# Designing a nanobody against a Microbacterium three-helix bundle dimerization domain-containing protein

Target sequence: MSATNPHDEYEALLYATERLLRRFPDVAEEAILQLIAGEVATFDHAKFRDYVPVLVEGRVRRQLQRTARGTAADTLLAS

Starting nanobody, numbered sequentially along its chain: QVQLQESGGGLVQAGGSLRLSCAASGHLSGVITMGWFRQAPGKEREFVGAIRLALGRTSYADSVKDRFTISRDNAKNTVYLEMNNLKPEDTAVYYCAASTLVSSEPTSTSDYAYWGQGTQVTVSS

The two are predicted to dock like this:
Amino acid sequence: MSATNPHDEYEALLYATERLLRRFPDVAEEAILQLIAGEVATFDHAKFRDYVPVLVEGRVRRQLQRTARGTAADTLLAS
Amino acid sequence: QVQLQESGGGLVQAGGSLRLSCAASGHLSGVITMGWFRQAPGKEREFVGAIRLALGRTSYADSVKDRFTISRDNAKNTVYLEMNNLKPEDTAVYYCAASTLVSSEPTSTSDYAYWGQGTQVTVSS
Repeated sequence: MSATNPHDEYEALLYATERLLRRFPDVAEEAILQLIAGEVATFDHAKFRDYVPVLVEGRVRRQLQRTARGTAADTLLAS
Repeated sequence: QVQLQESGGGLVQAGGSLRLSCAASGHLSGVITMGWFRQAPGKEREFVGAIRLALGRTSYADSVKDRFTISRDNAKNTVYLEMNNLKPEDTAVYYCAASTLVSSEPTSTSDYAYWGQGTQVTVSS
């Protein structure tokens, strides 16, 4: 298995972006793109980058899911 | 840091078809949209169409809608402009451009940070 090069990482990030956009169609495209860019930036110091796209996708997905649940949870807690 | 290389231009008879390619290389991080523009002699560069690379969502100028199709091959970092039913009015230098803007559809030249050298398309009657 060859090491990930910058083109492979970029391609994987595009596919991860596509999956997130399709899964959260009610969230603005620009908001999802900004979250992805922010998470990618947190890996600037990563020495081994093979998993960056997977980790970015996972982190953004959890943030989006938590925001949806947070709205519901806030309603229950505030009662 | 982004290099864009157009190819596929040439001379074609009215009613004909032509496919342009734009290969992207260099530091592609942050490129979200690829666009096509054209410039006829004595005119300003005008928007032709664009593609959001992640979903492949396209938009087109009214003058080319239903005749032109933009597609992408993300594995090759290449975008295509398929031009059908060409008219003499389509004669221009066609430019590929790349944008890093996350907001709304970039239709202005100022929305695009990177540009190719252009390829000539000439449609004879």

Every structure and every effect on binding described here is computed, not measured.

## CDR1 and CDR2

Q: What does I32->H in the binder's CDR1 do to the starting design?

A: The mutant is predicted to bind worse. It trades a hydrophobic side chain for a more polar ring, but neither design settles into a reliable pose, so contacts cannot explain the difference. The starting design remains the parent, the best design so far.

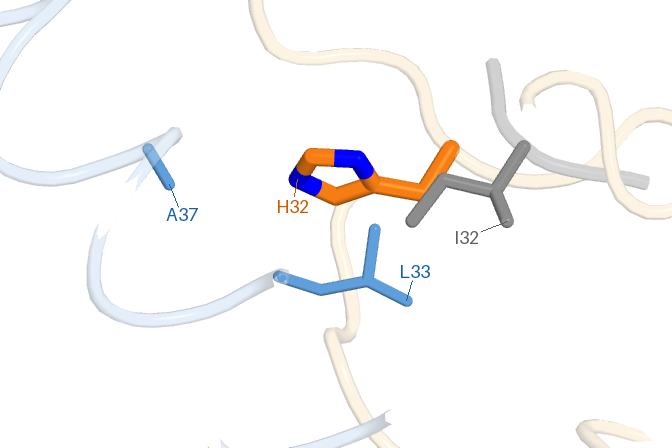
I32->H near target L33 and A37, with the old side chain gray, the new one orange and target residues blue. These views use one predicted model apiece and draw its polar contacts as dashes; only those that persist from model to model count as bonds in the text.

Q: How does the binder fare with L53->G in CDR2?

A: Predicted affinity falls. Glycine removes the side chain and makes the backbone more flexible, though with both poses uncertain, no particular contact can be blamed. The parent keeps L53.

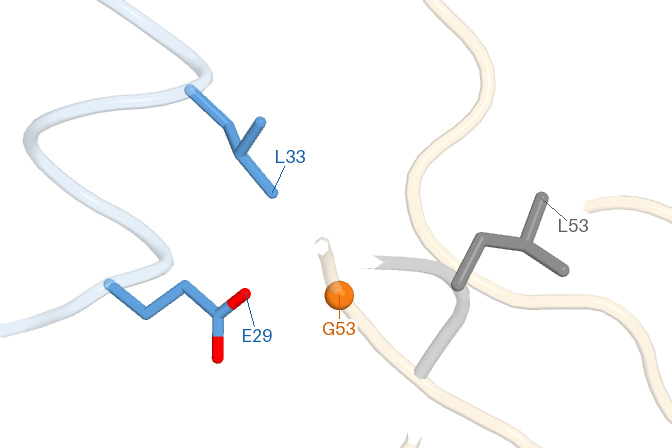
L53->G near target E29 and L33, with the old binder laid onto the new pose.

Q: What follows from making R52->L and R57->I together in CDR2?

A: The pair is expected to reduce affinity. Both swaps remove positive charge, which may matter against an acidic target. There is still no dependable pose, and the two effects cannot be separated. Both arginines stay.

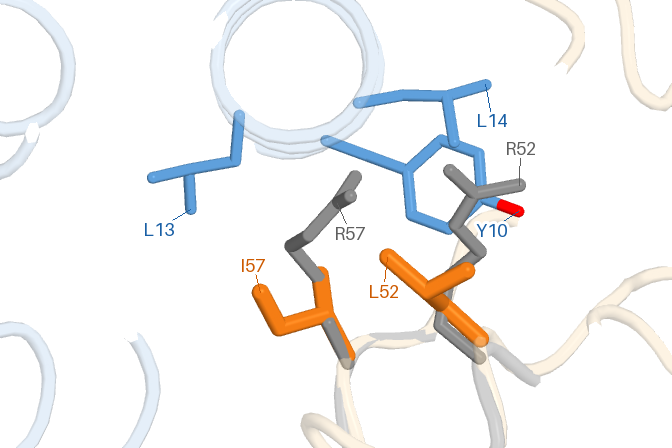
R52->L and R57->I with target Y10, L13 and L14, the old binder laid onto the new pose.

Q: What is the effect of S29->L in CDR1?

A: This mutant is predicted to bind better. With serine the binder has no clear placement; with leucine it takes up a defined pose, and binder L29 packs against target V40. A nonpolar side chain here probably gives the loop a hydrophobic anchor that a small hydroxyl cannot supply. The mutant becomes the parent.

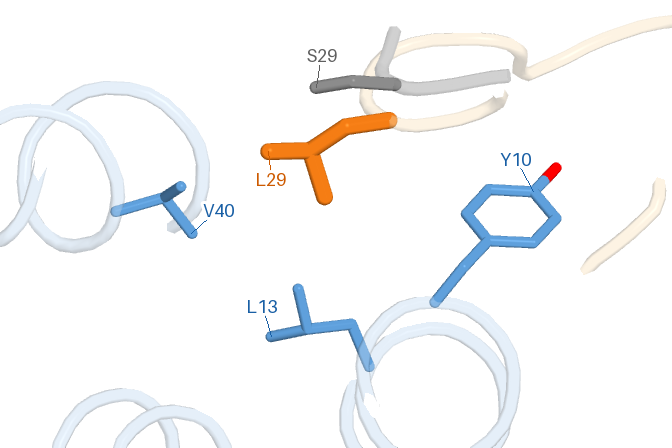
S29->L with target Y10, L13 and V40.

Q: What happens when CDR1 receives both L29->I and G30->N?

A: Predicted affinity falls. Binder position 29 shifts from target V40 to target E9 and L13. Binder G30 only grazes target Y10, and the asparagine replacing it only grazes V40. The loop seems to sit differently, but this mutant cannot show which swap is costly. Neither is kept.

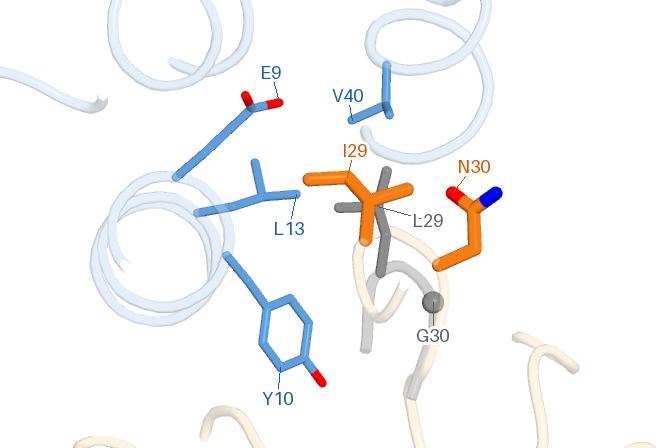
L29->I and G30->N with target E9, Y10, L13 and V40.

Q: And what does G30->S do alone?

A: It is expected to reduce affinity. Binder G30 has only a faint contact with target Y10, yet with serine the whole pose becomes uncertain. Since the asparagine mutant also loses ground, the loop may need glycine's small size or backbone freedom. G30 stays.

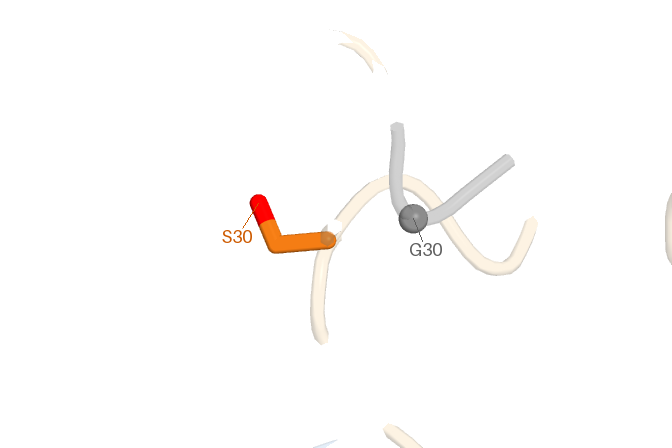
G30->S, with no target residue close enough to be drawn.

## CDR3 and its neighboring loops

Q: How does S103->N in CDR3 compare with the parent?

A: Predicted affinity is about the same. Binder S103 rests against target E30, and asparagine does likewise. Both are small polar residues, and the amide apparently adds nothing useful. The parent is unchanged.

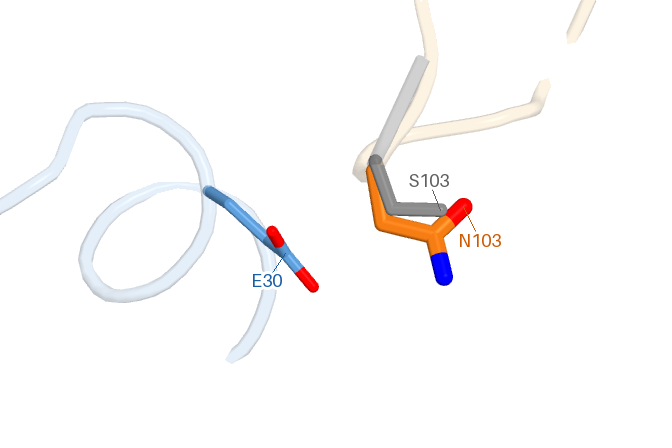
S103->N with target E30.

Q: What does A54->R in CDR2 do?

A: The mutant is predicted to bind far worse. In the parent, binder A54 packs against T17 on a target helix; with arginine, no reliable pose remains. The likely reason is that a methyl group fits this close approach and a long, charged side chain does not, despite the target's many glutamates. A54 is retained.

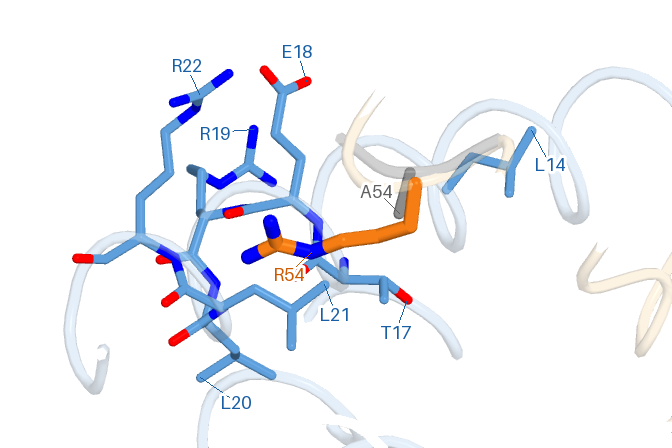
A54->R laid onto the parent's pose, with target L14 and T17 through R22.

Q: What comes of combining L29->N and I32->G in CDR1?

A: Predicted affinity falls sharply. In the parent, binder L29 lies against target V40 and binder I32 against target L33. The mutant makes one position polar, strips the other of its side chain, and can no longer be placed with confidence. Lost hydrophobic packing is a plausible cause, although each swap's share is unknown. Both are discarded.

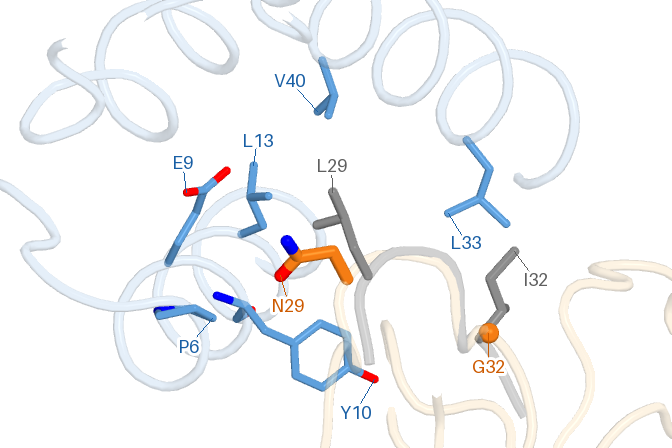
L29->N and I32->G laid onto the parent's pose, with target P6, E9, Y10, L13, L33 and V40.

Q: How does the binder respond to L55->Y in CDR2?

A: The swap is expected to reduce affinity greatly. Binder L55 nestles against target E18, L21 and R22, where it can meet both a leucine and the nonpolar stems of charged side chains. With tyrosine the pose becomes uncertain, perhaps because a large, flat ring fits that surface poorly. The parent keeps L55.

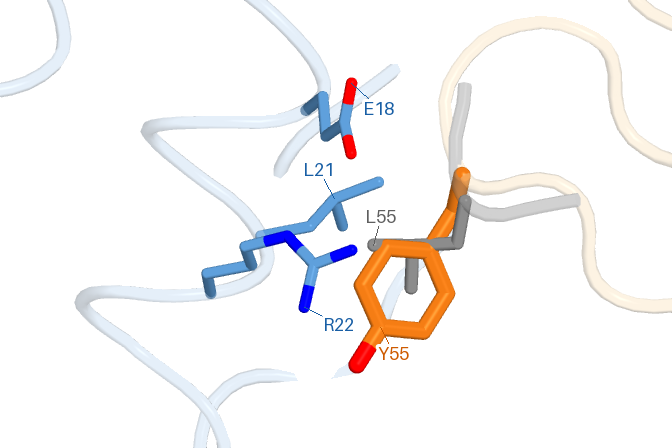
L55->Y with target E18, L21 and R22.

Q: What is the result of E105->P in CDR3?

A: Predicted affinity rises. Neither residue makes a lasting contact with the target, so contacts do not explain the gain. Proline may stiffen the loop, or removing a negative charge may ease the approach to an acidic surface. This mutant is the new parent, carrying L29 and P105.

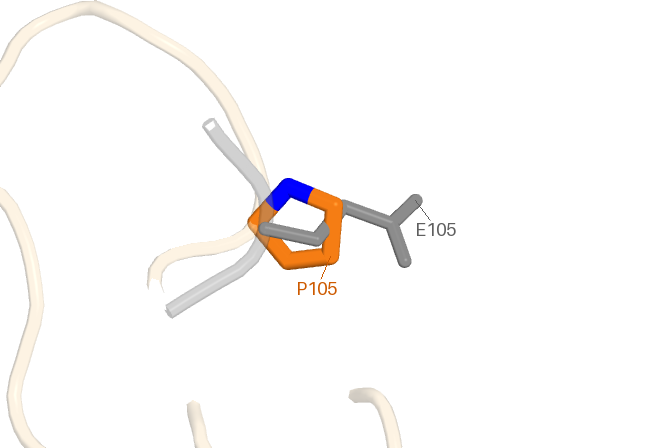
E105->P, with no target residue close enough to be drawn.

## The loops facing the target's helices

Q: What does A54->Y in CDR2 do to this parent?

A: The mutant is predicted to bind worse. Where alanine touches target T17, tyrosine also reaches target L14, L21, E29 and L33, and hydrogen bonds to E29. Binder L53 picks up target L14 as well. However, binder I32 loses target L33, and binder L55 loses target R22. The ring seems to win its contacts by displacing its neighbors, and the swap is dropped.

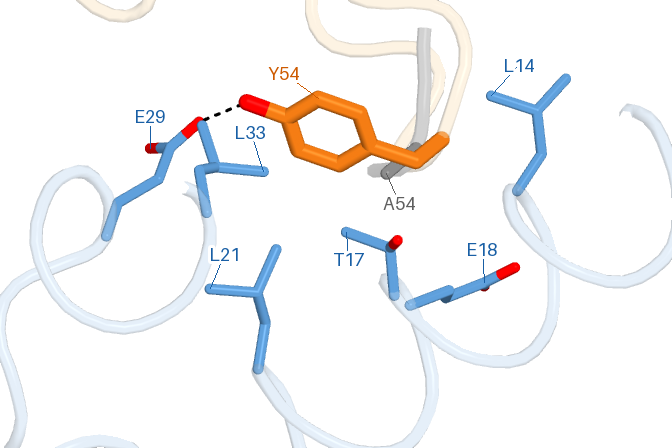
A54->Y with target L14, T17, E18, L21, E29 and L33.

Q: What happens with L28->N in CDR1 plus R52->H in CDR2?

A: Together they are expected to reduce affinity greatly. In the parent, binder L28 packs against target Y10, and binder R52 forms a salt bridge with target E29. The mutant has no trustworthy pose. Asparagine is a poor substitute for a nonpolar contact, and histidine is shorter than arginine and mostly uncharged, so either swap could be responsible. Neither is carried forward.

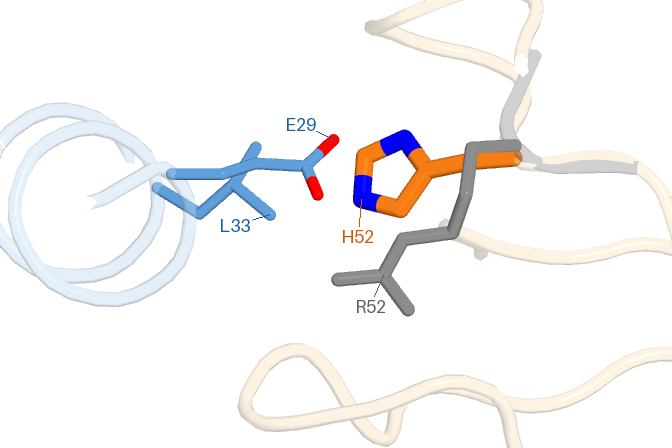
R52->H laid onto the parent's pose, with target E29 and L33.

Q: How does S104->R in CDR3 turn out?

A: This mutant is predicted to bind better. Position 104 itself does little directly: serine brushes target E29, and arginine brushes target E30. Elsewhere, binder V31 gains packing on target Y10, and binder R52 gains a salt bridge with target E30. Binder A75 gives up a backbone hydrogen bond to target H7, and binder V102 leaves E30. The gain may come from this resettling, or from added positive charge near the glutamates. R104 joins the parent.

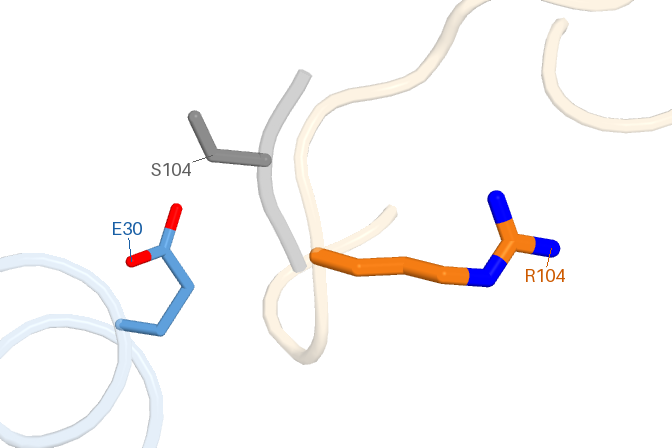
S104->R with target E30, the old binder laid onto the new pose.

Q: What is the effect of L55->F in CDR2?

A: Predicted affinity drops steeply. Binder L55 packs against target L21 and R22 in this parent, and phenylalanine leaves the binder without a dependable pose. Tyrosine did the same, so the trouble probably lies in the aromatic ring's size or shape rather than in a hydroxyl. L55 stays.

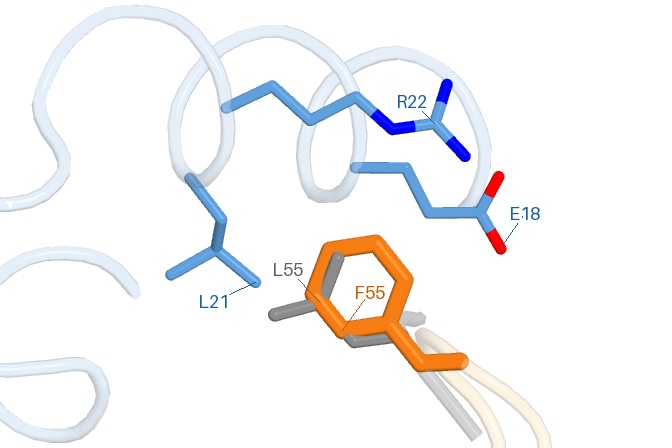
L55->F with target E18, L21 and R22.

## CDR3, CDR1 and CDR2

Q: What does P106->W in CDR3 do?

A: The mutant is predicted to bind much worse. Neither proline nor tryptophan holds a steady contact with the target, and the only contact change is that binder S103 now packs against target E30. That does not account for the loss; proline may be needed to shape the loop. The parent keeps P106.

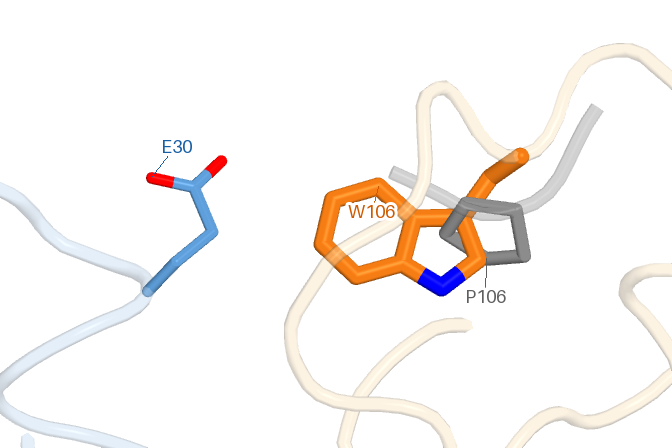
P106->W with target E30.

Q: What follows from L29->I in CDR1 together with S103->T in CDR3?

A: The pair is expected to enhance affinity. In this parent, binder L29 packs against target E9, while isoleucine reaches E9, Y10 and L13. Binder S103 only skims target E30 and Q34, while threonine, with its extra methyl group, packs against Q34. Binder N77 also gains packing on target Y10, though binder R57 loses its salt bridge with target E29.

Closer packing at both sites may outweigh that loss, but neither swap can be credited alone. L29->I was also part of a weaker predicted binder when paired with G30->N, so its context appears to matter. Both swaps enter the parent.

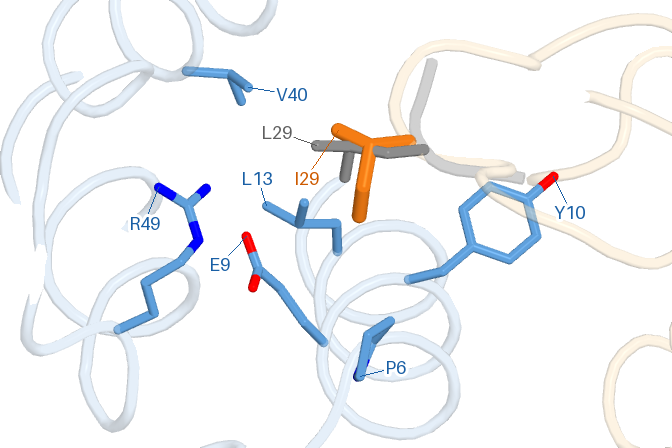
L29->I with target P6, E9, Y10, L13, V40 and R49.

Q: How does A54->Y in CDR2 fare in this parent?

A: Predicted affinity falls again. Binder A54 packs against target T17 and E18; tyrosine instead spans target T17, L21, E29 and L33 and hydrogen bonds to E29. The salt bridge from binder R57 to target E29 returns, but binder L55 loses target R22, and framework residues N74 and N77 lose target L14 and Y10, respectively. Taken with the arginine result, this suggests that bulk at position 54 disturbs the surrounding fit. A54 stays.

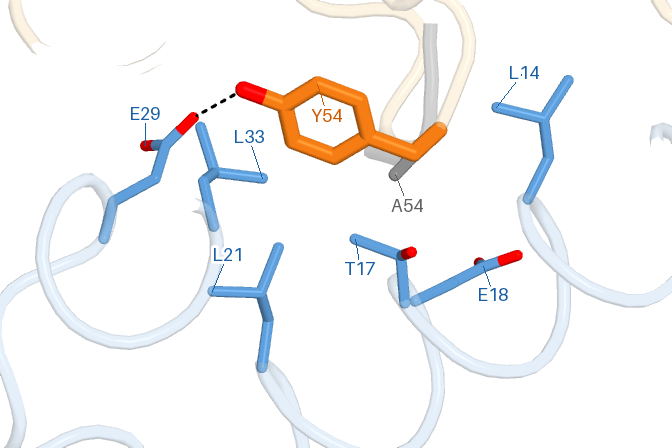
A54->Y with target L14, T17, E18, L21, E29 and L33.

## The whole interface

The best design overall carries S29->I, S103->T, S104->R and E105->P relative to the start. It is predicted to bind far better than the starting nanobody, and its modelled interface is confident.

Its sequence: QVQLQESGGGLVQAGGSLRLSCAASGHLIGVITMGWFRQAPGKEREFVGAIRLALGRTSYADSVKDRFTISRDNAKNTVYLEMNNLKPEDTAVYYCAASTLVTRPPTSTSDYAYWGQGTQVTVSS

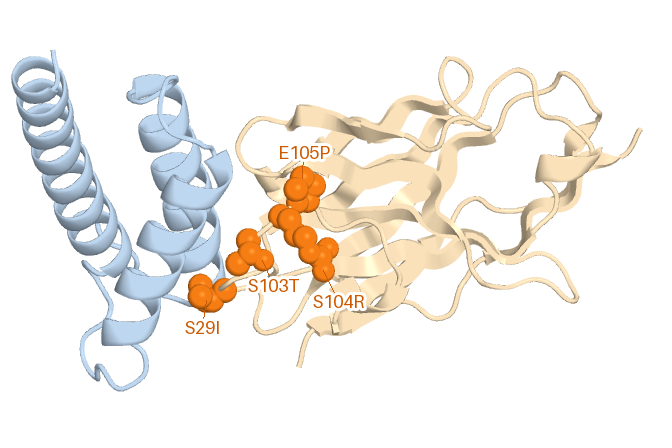
The whole final complex, with the target pale blue, the binder pale orange and the side chains that differ from the start as orange spheres.

Against this target, the predictions favor a nonpolar CDR1 gathered around target Y10. Binder L28, I29 and V31 all pack against that ring, and V31 adds a backbone hydrogen bond to it. I29 also meets target E9 and L13, while binder I32 covers target L33. Position 29 has the most direct support for an aliphatic side chain, and position 30 is best left as glycine.

In CDR2, the predictions favor a small residue at 54 against target T17 and E18, leucine at 55 against target L21 and R22, and arginine at 52 to pair with target E29 and E30, although R52 was only changed alongside other swaps. The framework helps too, with binder N74 on target L14, and binder N77 packing on target Y10 and hydrogen bonding to H7.

In CDR3, they favor compact side chains, with binder V102 against target L33 and Q34 and binder T103 against Q34. Arginine at 104 and prolines at 105 and 106 are preferred despite making little or no direct contact.

The predictions argue against bulky residues at binder position 54, aromatic rings at 55 and tryptophan at 106, and, less directly, against stripping CDR1 of its nonpolar side chains or CDR2 of its positive charge. Extra contacts at one position are not expected to help when they cost its neighbors their hold on the target.